# Fitting a minibinder to a loop-rich site on Sphingomonas homogentisate 1,2-dioxygenase

How does a helical binder grip a surface with no charged side chains to pair with? This site on Sphingomonas homogentisate 1,2-dioxygenase mixes prolines, leucines and alanines with small polar residues, largely in loops.

Target sequence: MPAIILIPLLFLAASPQAMPAMDHVPVACPAKAVPLPAGLEGWIRKRPSRAGATVKAATTLPLGTSVTATLLPTLALTYAVRPGKPGTPANSGGMFVFNVPDYGRYRVALGASAWIDVLSGKSPATSVAHSHGPDCTGIRKMVDFDLKPGRYLLQLAGNTAPTLSLMIVRVPSD

Starting minibinder, 76 residues: SRAERRIELLIELNFFQKTLRIAEKEYRKTSRAFAKAKAAGKKEKADKLQEKLDKLKEMMKDLRKQIAKTKAKLAA

Predicted structure:
């Protein structure tokens, strides 16, 4: 008589998990353009621009000009003030200057979550709003500042790619 | 597009290669400063410079890996 060997089946319940994928269909980005935030309608029309390694070499960025910024290795940079999140020596960053003609709210829009400072001389401006960009726009960070007329330094730090999409605009008044 | 992706990889490669050249230059400069500090018996300075050399060596190793990876993607 052959002996029957019963092997007990051990059922391992999967860890409690998020809802099944069928309840959550991933949303692909549409082929047509998605709405851009007010003032950032030009975001898609990018021009190349090189960031500066020093305050003196900082490139002027005209307001309303959307750029693909070519950044520099952190090792090559001399910031006006130490950035709040300087990143690693192999990260990228750089400096631009921009001119504020009128008292108003100004928005710095980025294609990644790099650190920014906006400086009048060595005095940092305090941001008044911070948000992520809308899905499918390529905008990943927006920071608003209330600025008086003058010349300002934008410091970029801790970026992981050699380039960064960047635009500075005056936020339209309501 | 495939052409846009290839351009992005070339920009990335150039950035890593430039960063490696800067790191190698800093390593040679720091090595000379270390040798000078050690010969002068400046232990605290020599220890700080050795720490910087170790960090630069680690960074250069990582950069060489990233350069090889990017070159492989371009060759595919």

At the outset, the binder's first helix sets Ile11, Phe15, Thr19 and Ile22 against a patch formed by target Leu72, Pro73, Leu75, Ser92 and Pro162. From the second helix, Met59 reaches target Leu75, Pro89 and Ala90.

All structures and outcomes here come from computational prediction, not from an assay. Each candidate is made from and compared with the reference, meaning the best design so far. Substitutions are always in the binder, and target residues are labelled as such.

## 1. Position 25

Glutamate in place of Lys25 leaves predicted stability about unchanged. Neither side chain keeps contact with the target from this first-helix position, which probably explains why reversing the charge matters so little. Lys25 stays.

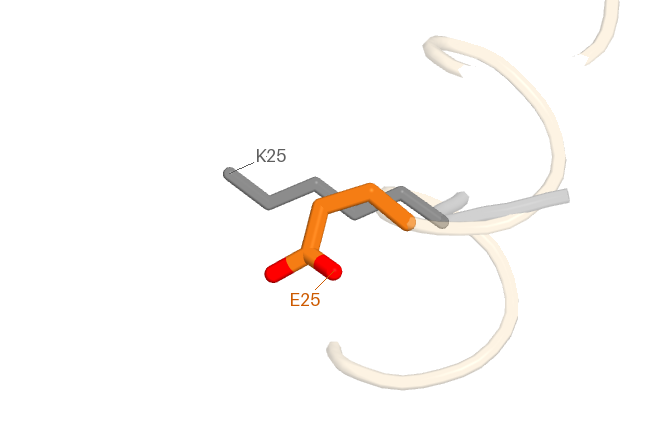
Glutamate in place of Lys25, with the old side chain gray and the new one orange; target residues, blue in close-ups, are too distant to appear. Throughout, dashed lines are the polar contacts of just the one model drawn; the text follows the consensus of the predictions, so the two can differ.

## 2. Positions 18, 22, 34 and 55

Leucine in place of both Lys18 and Ile22, tyrosine in place of Phe34 and glutamate in place of Lys55 give a large predicted gain. Lys18 only grazes target Leu72, whereas Leu18 rests on target Pro73. Leu22 keeps isoleucine's contact with target Leu75 and adds target Pro73 and Ala76, although Met59 loses target Leu75.

Positions 34 and 55 make no lasting contact before or after, so broader nonpolar coverage by the leucines is the likeliest explanation, though no substitution is isolated. All four enter the new reference.

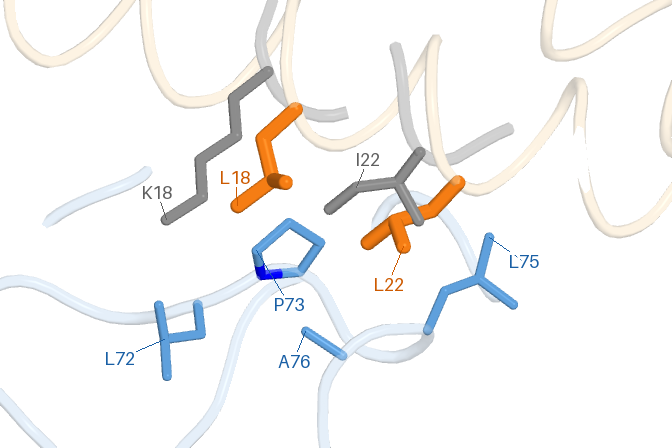
Leucines in place of Lys18 and Ile22, beside target Leu72, Pro73, Leu75 and Ala76.

## 3. Position 52

Tyrosine in place of Lys52 is predicted to stabilize the complex. The lysine, on the second helix, has no steady partner, but the tyrosine lies against target Pro89, plausibly because an aromatic face suits a proline ring. Binder Leu56 also gains contact with that proline, and Glu26 with target Leu75. Tyr52 is carried forward.

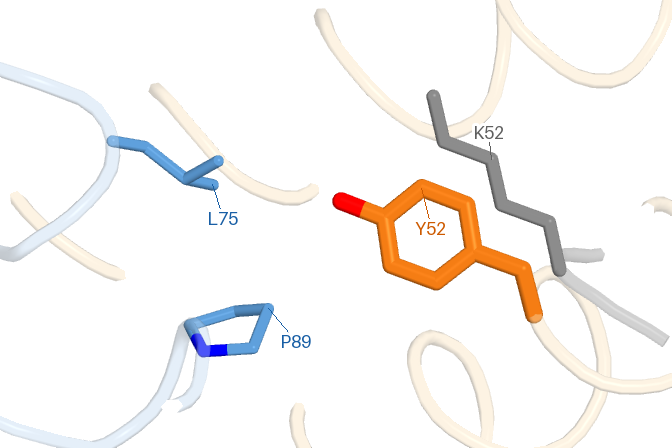
Tyrosine in place of Lys52, with target Leu75 and Pro89.

## 4. Positions 12 and 59

Arginine in place of Glu12 and leucine in place of Met59 bring a predicted gain. Contact with target Pro162 dwindles at position 12, while Leu59 meets target Pro89 and Ala90 just as methionine does. The less flexible leucine may fit this loop better, but the contacts alone do not explain the gain. Both substitutions join the reference.

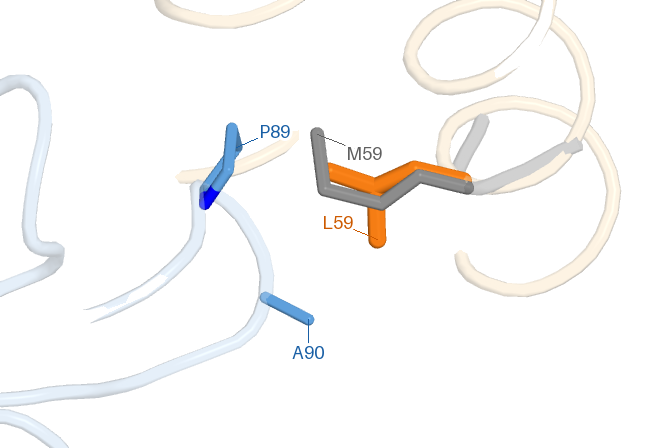
Leucine in place of Met59, beside target Pro89 and Ala90.

## 5. Positions 15 and 26

Aspartate in place of Phe15, with serine in place of Glu26, is predicted to destabilize the complex greatly. In the reference, Phe15 spans target Leu72, Pro73, Ser92 and Pro162. Here the binder sits differently: Asp15 meets target Pro62, and position 26 leaves target Leu75 to hydrogen-bond with target Asp102 and the backbone of target Pro101. The cost of burying a carboxylate in a largely nonpolar patch may drive the move.

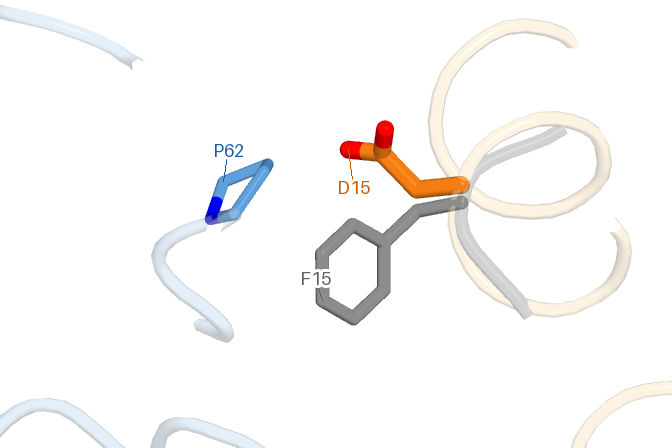
Aspartate in place of Phe15 near target Pro62, with the old binder overlaid on the new pose.

## 6. Positions 12 and 26

Glutamate in place of Arg12 and aspartate in place of Glu26 are predicted to be roughly neutral, so the reference stands. Position 12 still just brushes target Pro162, and the shorter acid still reaches target Leu75. Tolerance of the reversal at 12 hints that Leu59 supplies the gain in candidate 4, although the accompanying substitution prevents a clean test.

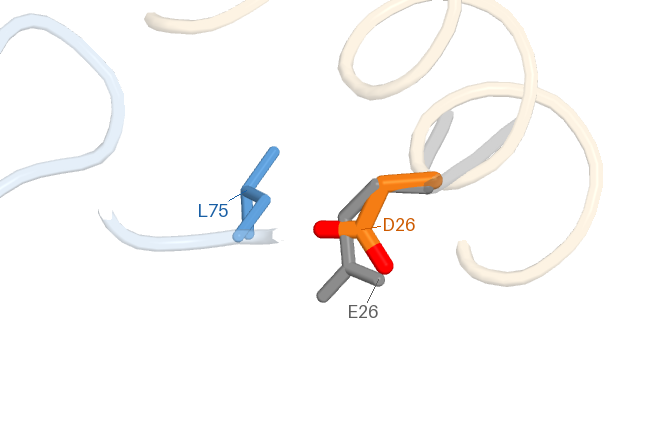
Aspartate in place of Glu26, next to target Leu75.

## 7. Positions 15, 18, 26 and 59

Tyrosine in place of Phe15, glutamine in place of Leu18, threonine in place of Glu26 and alanine in place of Leu59 produce a large predicted loss. Tyr15 hydrogen-bonds to the backbone of target Asn91 but gives up target Leu72. Positions 18 and 22 both lose target Pro73, and Tyr52 loses target Pro89.

Thr26 and Ala59 retain the old partners, while Glu55 picks up target Pro89 and Leu63 target Ala90. These additions apparently cannot repay the lost packing.

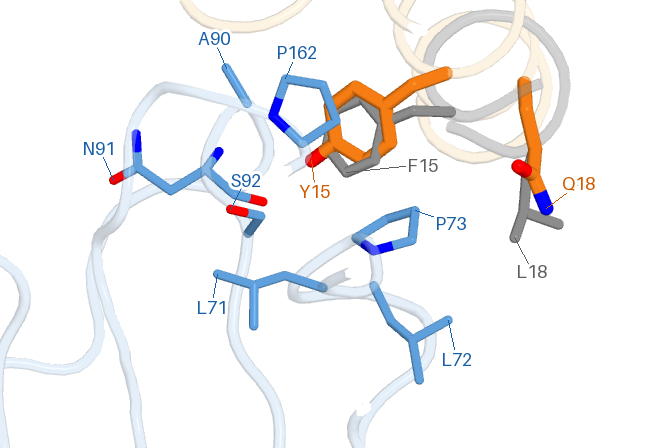
Tyrosine in place of Phe15 and glutamine in place of Leu18, with target residues including Leu72, Pro73 and Asn91.

## 8. Positions 18 and 26

Valine in place of Leu18 and glutamine in place of Glu26 are predicted to destabilize the complex. Their respective contacts with target Pro73 and Leu75 persist, leaving no obvious cause. Valine's shorter reach and weaker preference for helices could contribute.

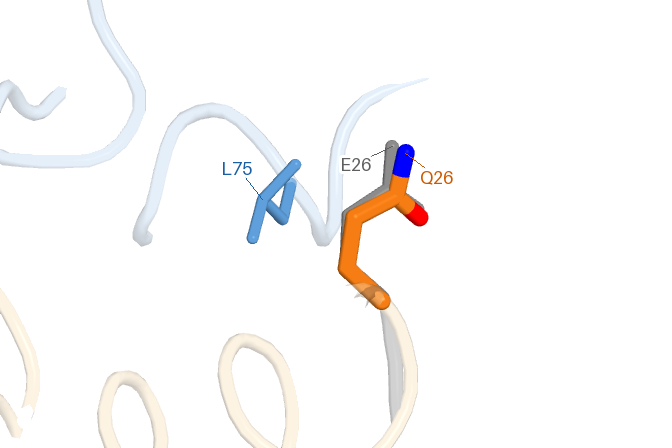
Glutamine in place of Glu26, beside target Leu75.

## 9. Positions 15 and 56

With tryptophan in place of Phe15 and glutamine in place of Leu56, the predicted loss is large. Tryptophan keeps all of phenylalanine's partners and adds target Asn91, and Gln56 still meets target Pro89, so lost contacts are not the explanation. The larger ring may fit awkwardly, or a polar amide may cover proline less well than leucine does.

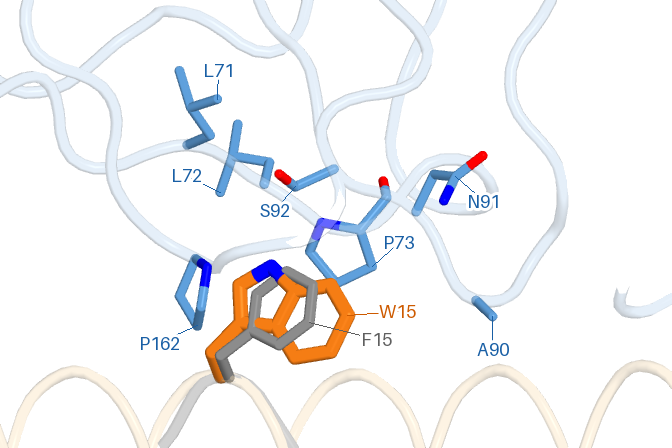
Tryptophan in place of Phe15, among target residues including Leu72, Pro73, Asn91, Ser92 and Pro162.

## 10. Positions 18 and 59

Glycine in place of Leu18 and glutamine in place of Leu59 are predicted to destabilize the complex severely. Glycine has no side chain to cover target Pro73 and may loosen the helix. Leu22 also loses target Ala76, and Tyr52 loses target Pro89.

Gln59 stays against the loop and adds hydrogen bonds to target Thr88 and the backbone of target Ala90. Such bonds replace ones made with water, so their net benefit may be small.

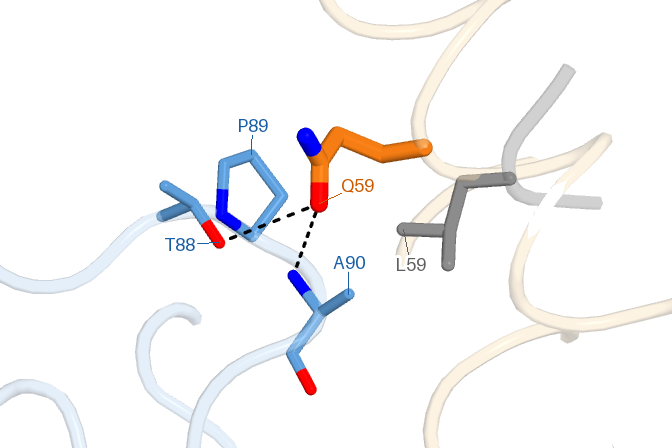
Glutamine in place of Leu59, with target Thr88, Pro89 and Ala90.

## 11. Position 55

Aspartate in place of Glu55 makes essentially no predicted difference. Glutamate only skims target Thr88 and Pro89, and the shorter aspartate has no persistent contact, suggesting that this peripheral touch contributes little. The reference keeps Glu55.

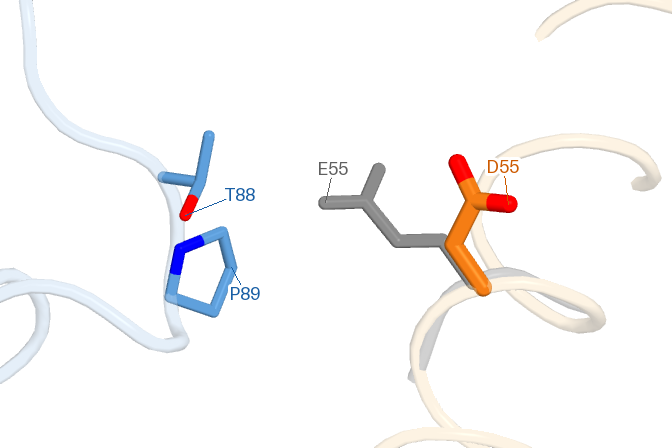
Aspartate in place of Glu55, near target Thr88 and Pro89.

## 12. Positions 15, 23, 34 and 59

Tyrosine in place of Phe15, valine in place of Ala23, phenylalanine in place of Tyr34 and glutamine in place of Leu59 give a large predicted loss. Positions 15 and 59 keep their partners, and Gln59 again hydrogen-bonds to the backbone of target Ala90. Position 23 trades a faint touch on target Leu75 for contact with target Pro89, Thr19 gains target Ala90, and position 34 remains uninvolved.

These contacts do not account for the loss. One possibility is the cost of partly burying polar groups at 15 and 59.

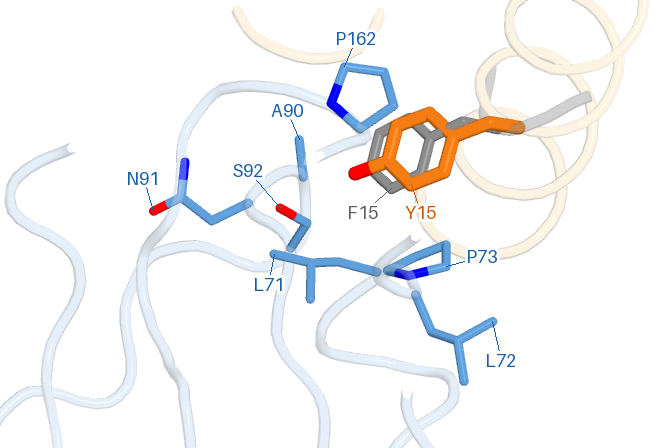
Tyrosine in place of Phe15, with target residues including Leu72, Pro73, Ser92 and Pro162.

## 13. Positions 12 and 56

Asparagine in place of Arg12 and tyrosine in place of Leu56 are predicted to destabilize the complex strongly. Position 12 remains at the fringe of target Pro162. Tyr56 keeps contact with target Pro89, but Tyr52 loses it, suggesting that a bulky ring at 56 displaces its neighbour one helical turn away.

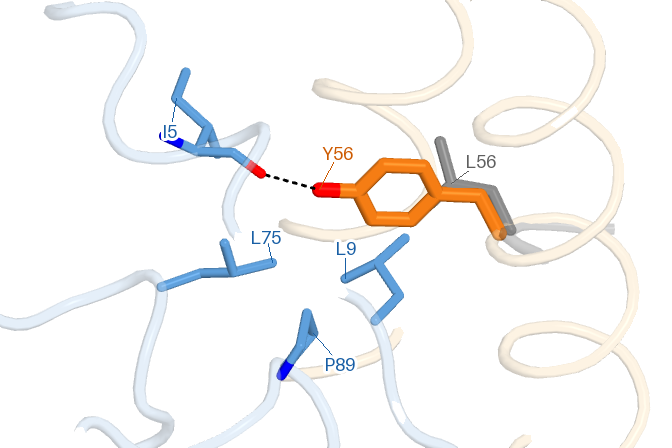
Tyrosine in place of Leu56 near target Ile5, Leu9, Leu75 and Pro89, with the old binder overlaid on the new pose.

## 14. Positions 18, 26, 55 and 59

Glycine in place of Leu18, aspartate in place of Glu26, isoleucine in place of Glu55 and tyrosine in place of Leu59 lead to a large predicted loss. The binder cannot be placed reliably, so its new contacts are unknown. Removing the leucines that cover target Pro73, Pro89 and Ala90 may undermine the hold of both helices at once.

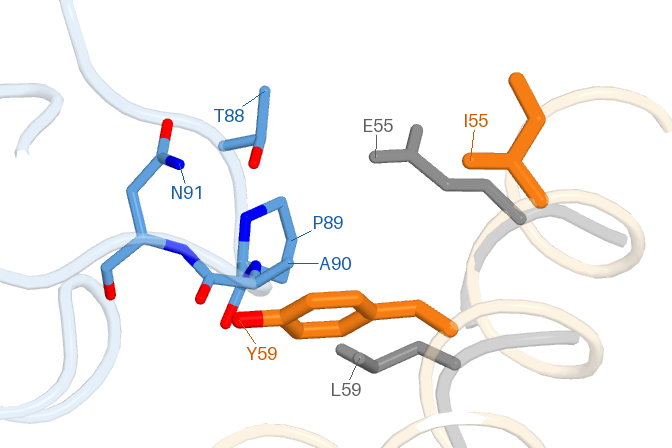
Tyrosine in place of Leu59 and isoleucine in place of Glu55, overlaid on the reference pose beside target Thr88, Pro89, Ala90 and Asn91.

## 15. Positions 52 and 55

Methionine in place of both Tyr52 and Glu55 yields a predicted loss. Met52 lacks tyrosine's contact with target Pro89, while Met55 turns a glancing touch on that proline into a fuller one. A flexible chain at 55 seems unable to stand in for the ring at 52.

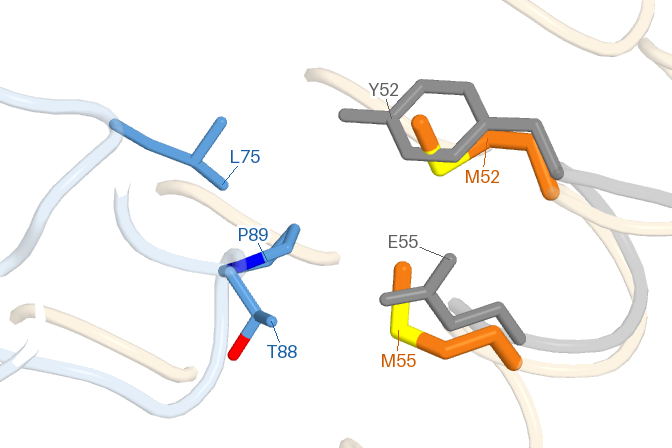
Methionines in place of Tyr52 and Glu55, with target Leu75, Thr88 and Pro89.

## 16. Positions 15, 52, 55 and 56

Histidine in place of Phe15, glutamate in place of Tyr52, arginine in place of Glu55 and tyrosine in place of Leu56 are predicted to destabilize the complex greatly. His15 keeps target Pro73 and Pro162 but loses target Leu72 and Ser92. Glu52 and Arg55 find no steady partner, although Tyr56 still meets target Pro89. Thinner packing from both helices is a plausible cause.

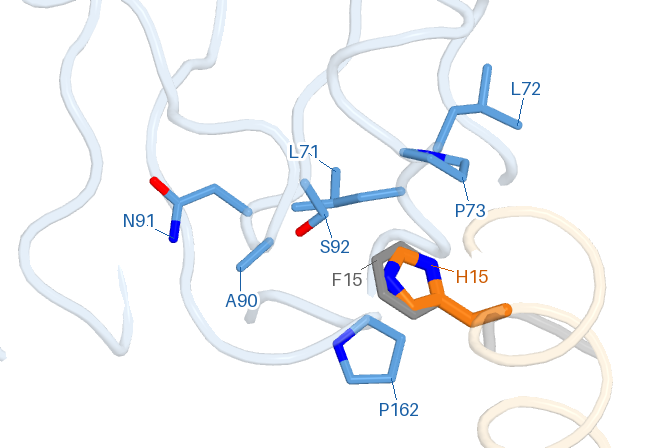
Histidine in place of Phe15, with target residues including Leu72, Pro73, Ser92 and Pro162.

## 17. Positions 11, 12, 26 and 59

Phenylalanine in place of both Ile11 and Leu59, tyrosine in place of Arg12 and glutamine in place of Glu26 bring a large predicted loss. Previously marginal contacts firm up, with Phe11 against target Thr163 and Tyr12 against target Ala161 and Pro162. Phe59 retains target Pro89 and Ala90.

The binder shifts, however: Phe15 loses target Leu72, position 26 loses target Leu75, and Tyr52 and Leu56 both leave target Pro89. The added bulk may pry the existing interface apart.

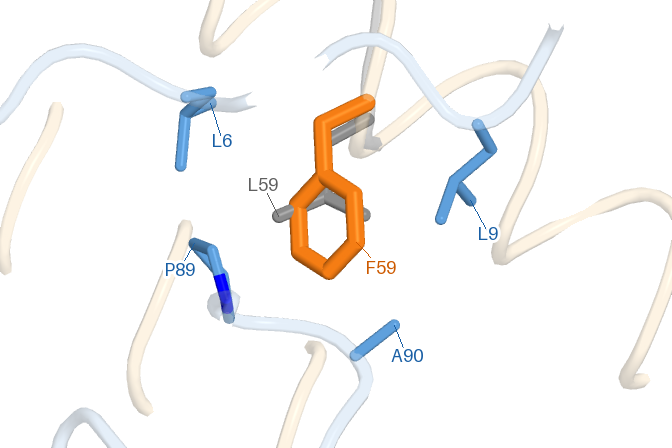
Phenylalanine in place of Leu59 near target Leu6, Leu9, Pro89 and Ala90, with the old binder overlaid on the new pose.

## 18. Positions 18 and 22

Histidine in place of Leu18 and phenylalanine in place of Leu22 are predicted to destabilize the complex. His18 still meets target Pro73, but Phe22 loses that proline while keeping target Leu75 and Ala76. Ile11 gains target Pro162, whereas Phe15 loses target Leu72 and Tyr52 loses target Pro89. The rings may seat the first helix less snugly than the leucines do.

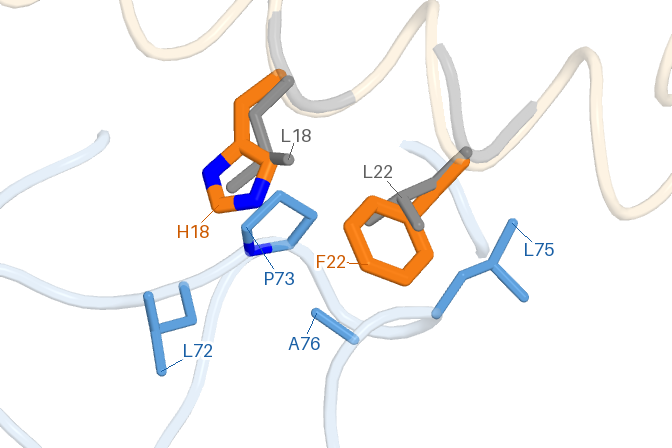
Histidine in place of Leu18 and phenylalanine in place of Leu22, beside target Leu72, Pro73, Leu75 and Ala76.

## What this target wants from a binder

The best design overall is candidate 4, with a confidently modelled interface and a large predicted gain over the start. It carries the substituted residues Arg12, Leu18, Leu22, Tyr34, Tyr52, Glu55 and Leu59.

Final sequence: SRAERRIELLIRLNFFQLTLRLAEKEYRKTSRAYAKAKAAGKKEKADKLQEYLDELKELMKDLRKQIAKTKAKLAA

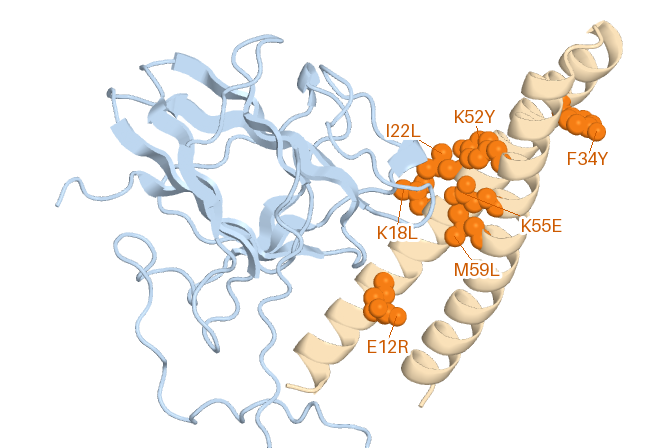
The final complex, with the target pale blue, the binder pale orange and side chains that differ from the start as orange spheres.

The predictions favor nonpolar coverage of two proline-centred patches. Around target Pro73, the first helix does best with phenylalanine at 15 and leucines at 18 and 22, supported by Thr19 and by an acid at 26 against target Leu75. Around target Pro89, the second helix does best with tyrosine at 52 and leucines at 56 and 59. Only Tyr52's benefit is isolated, and the other preferences are inferred from combined substitutions. Positions 12, 25 and 55 appear more tolerant.

The predictions disfavor candidates with polar or larger residues at 15, small or polar residues at 18, or polar groups or aromatic bulk at 56 and 59. Extra hydrogen bonds and peripheral contacts do not rescue those candidates, so the favored approach is to keep both prolines closely covered at once.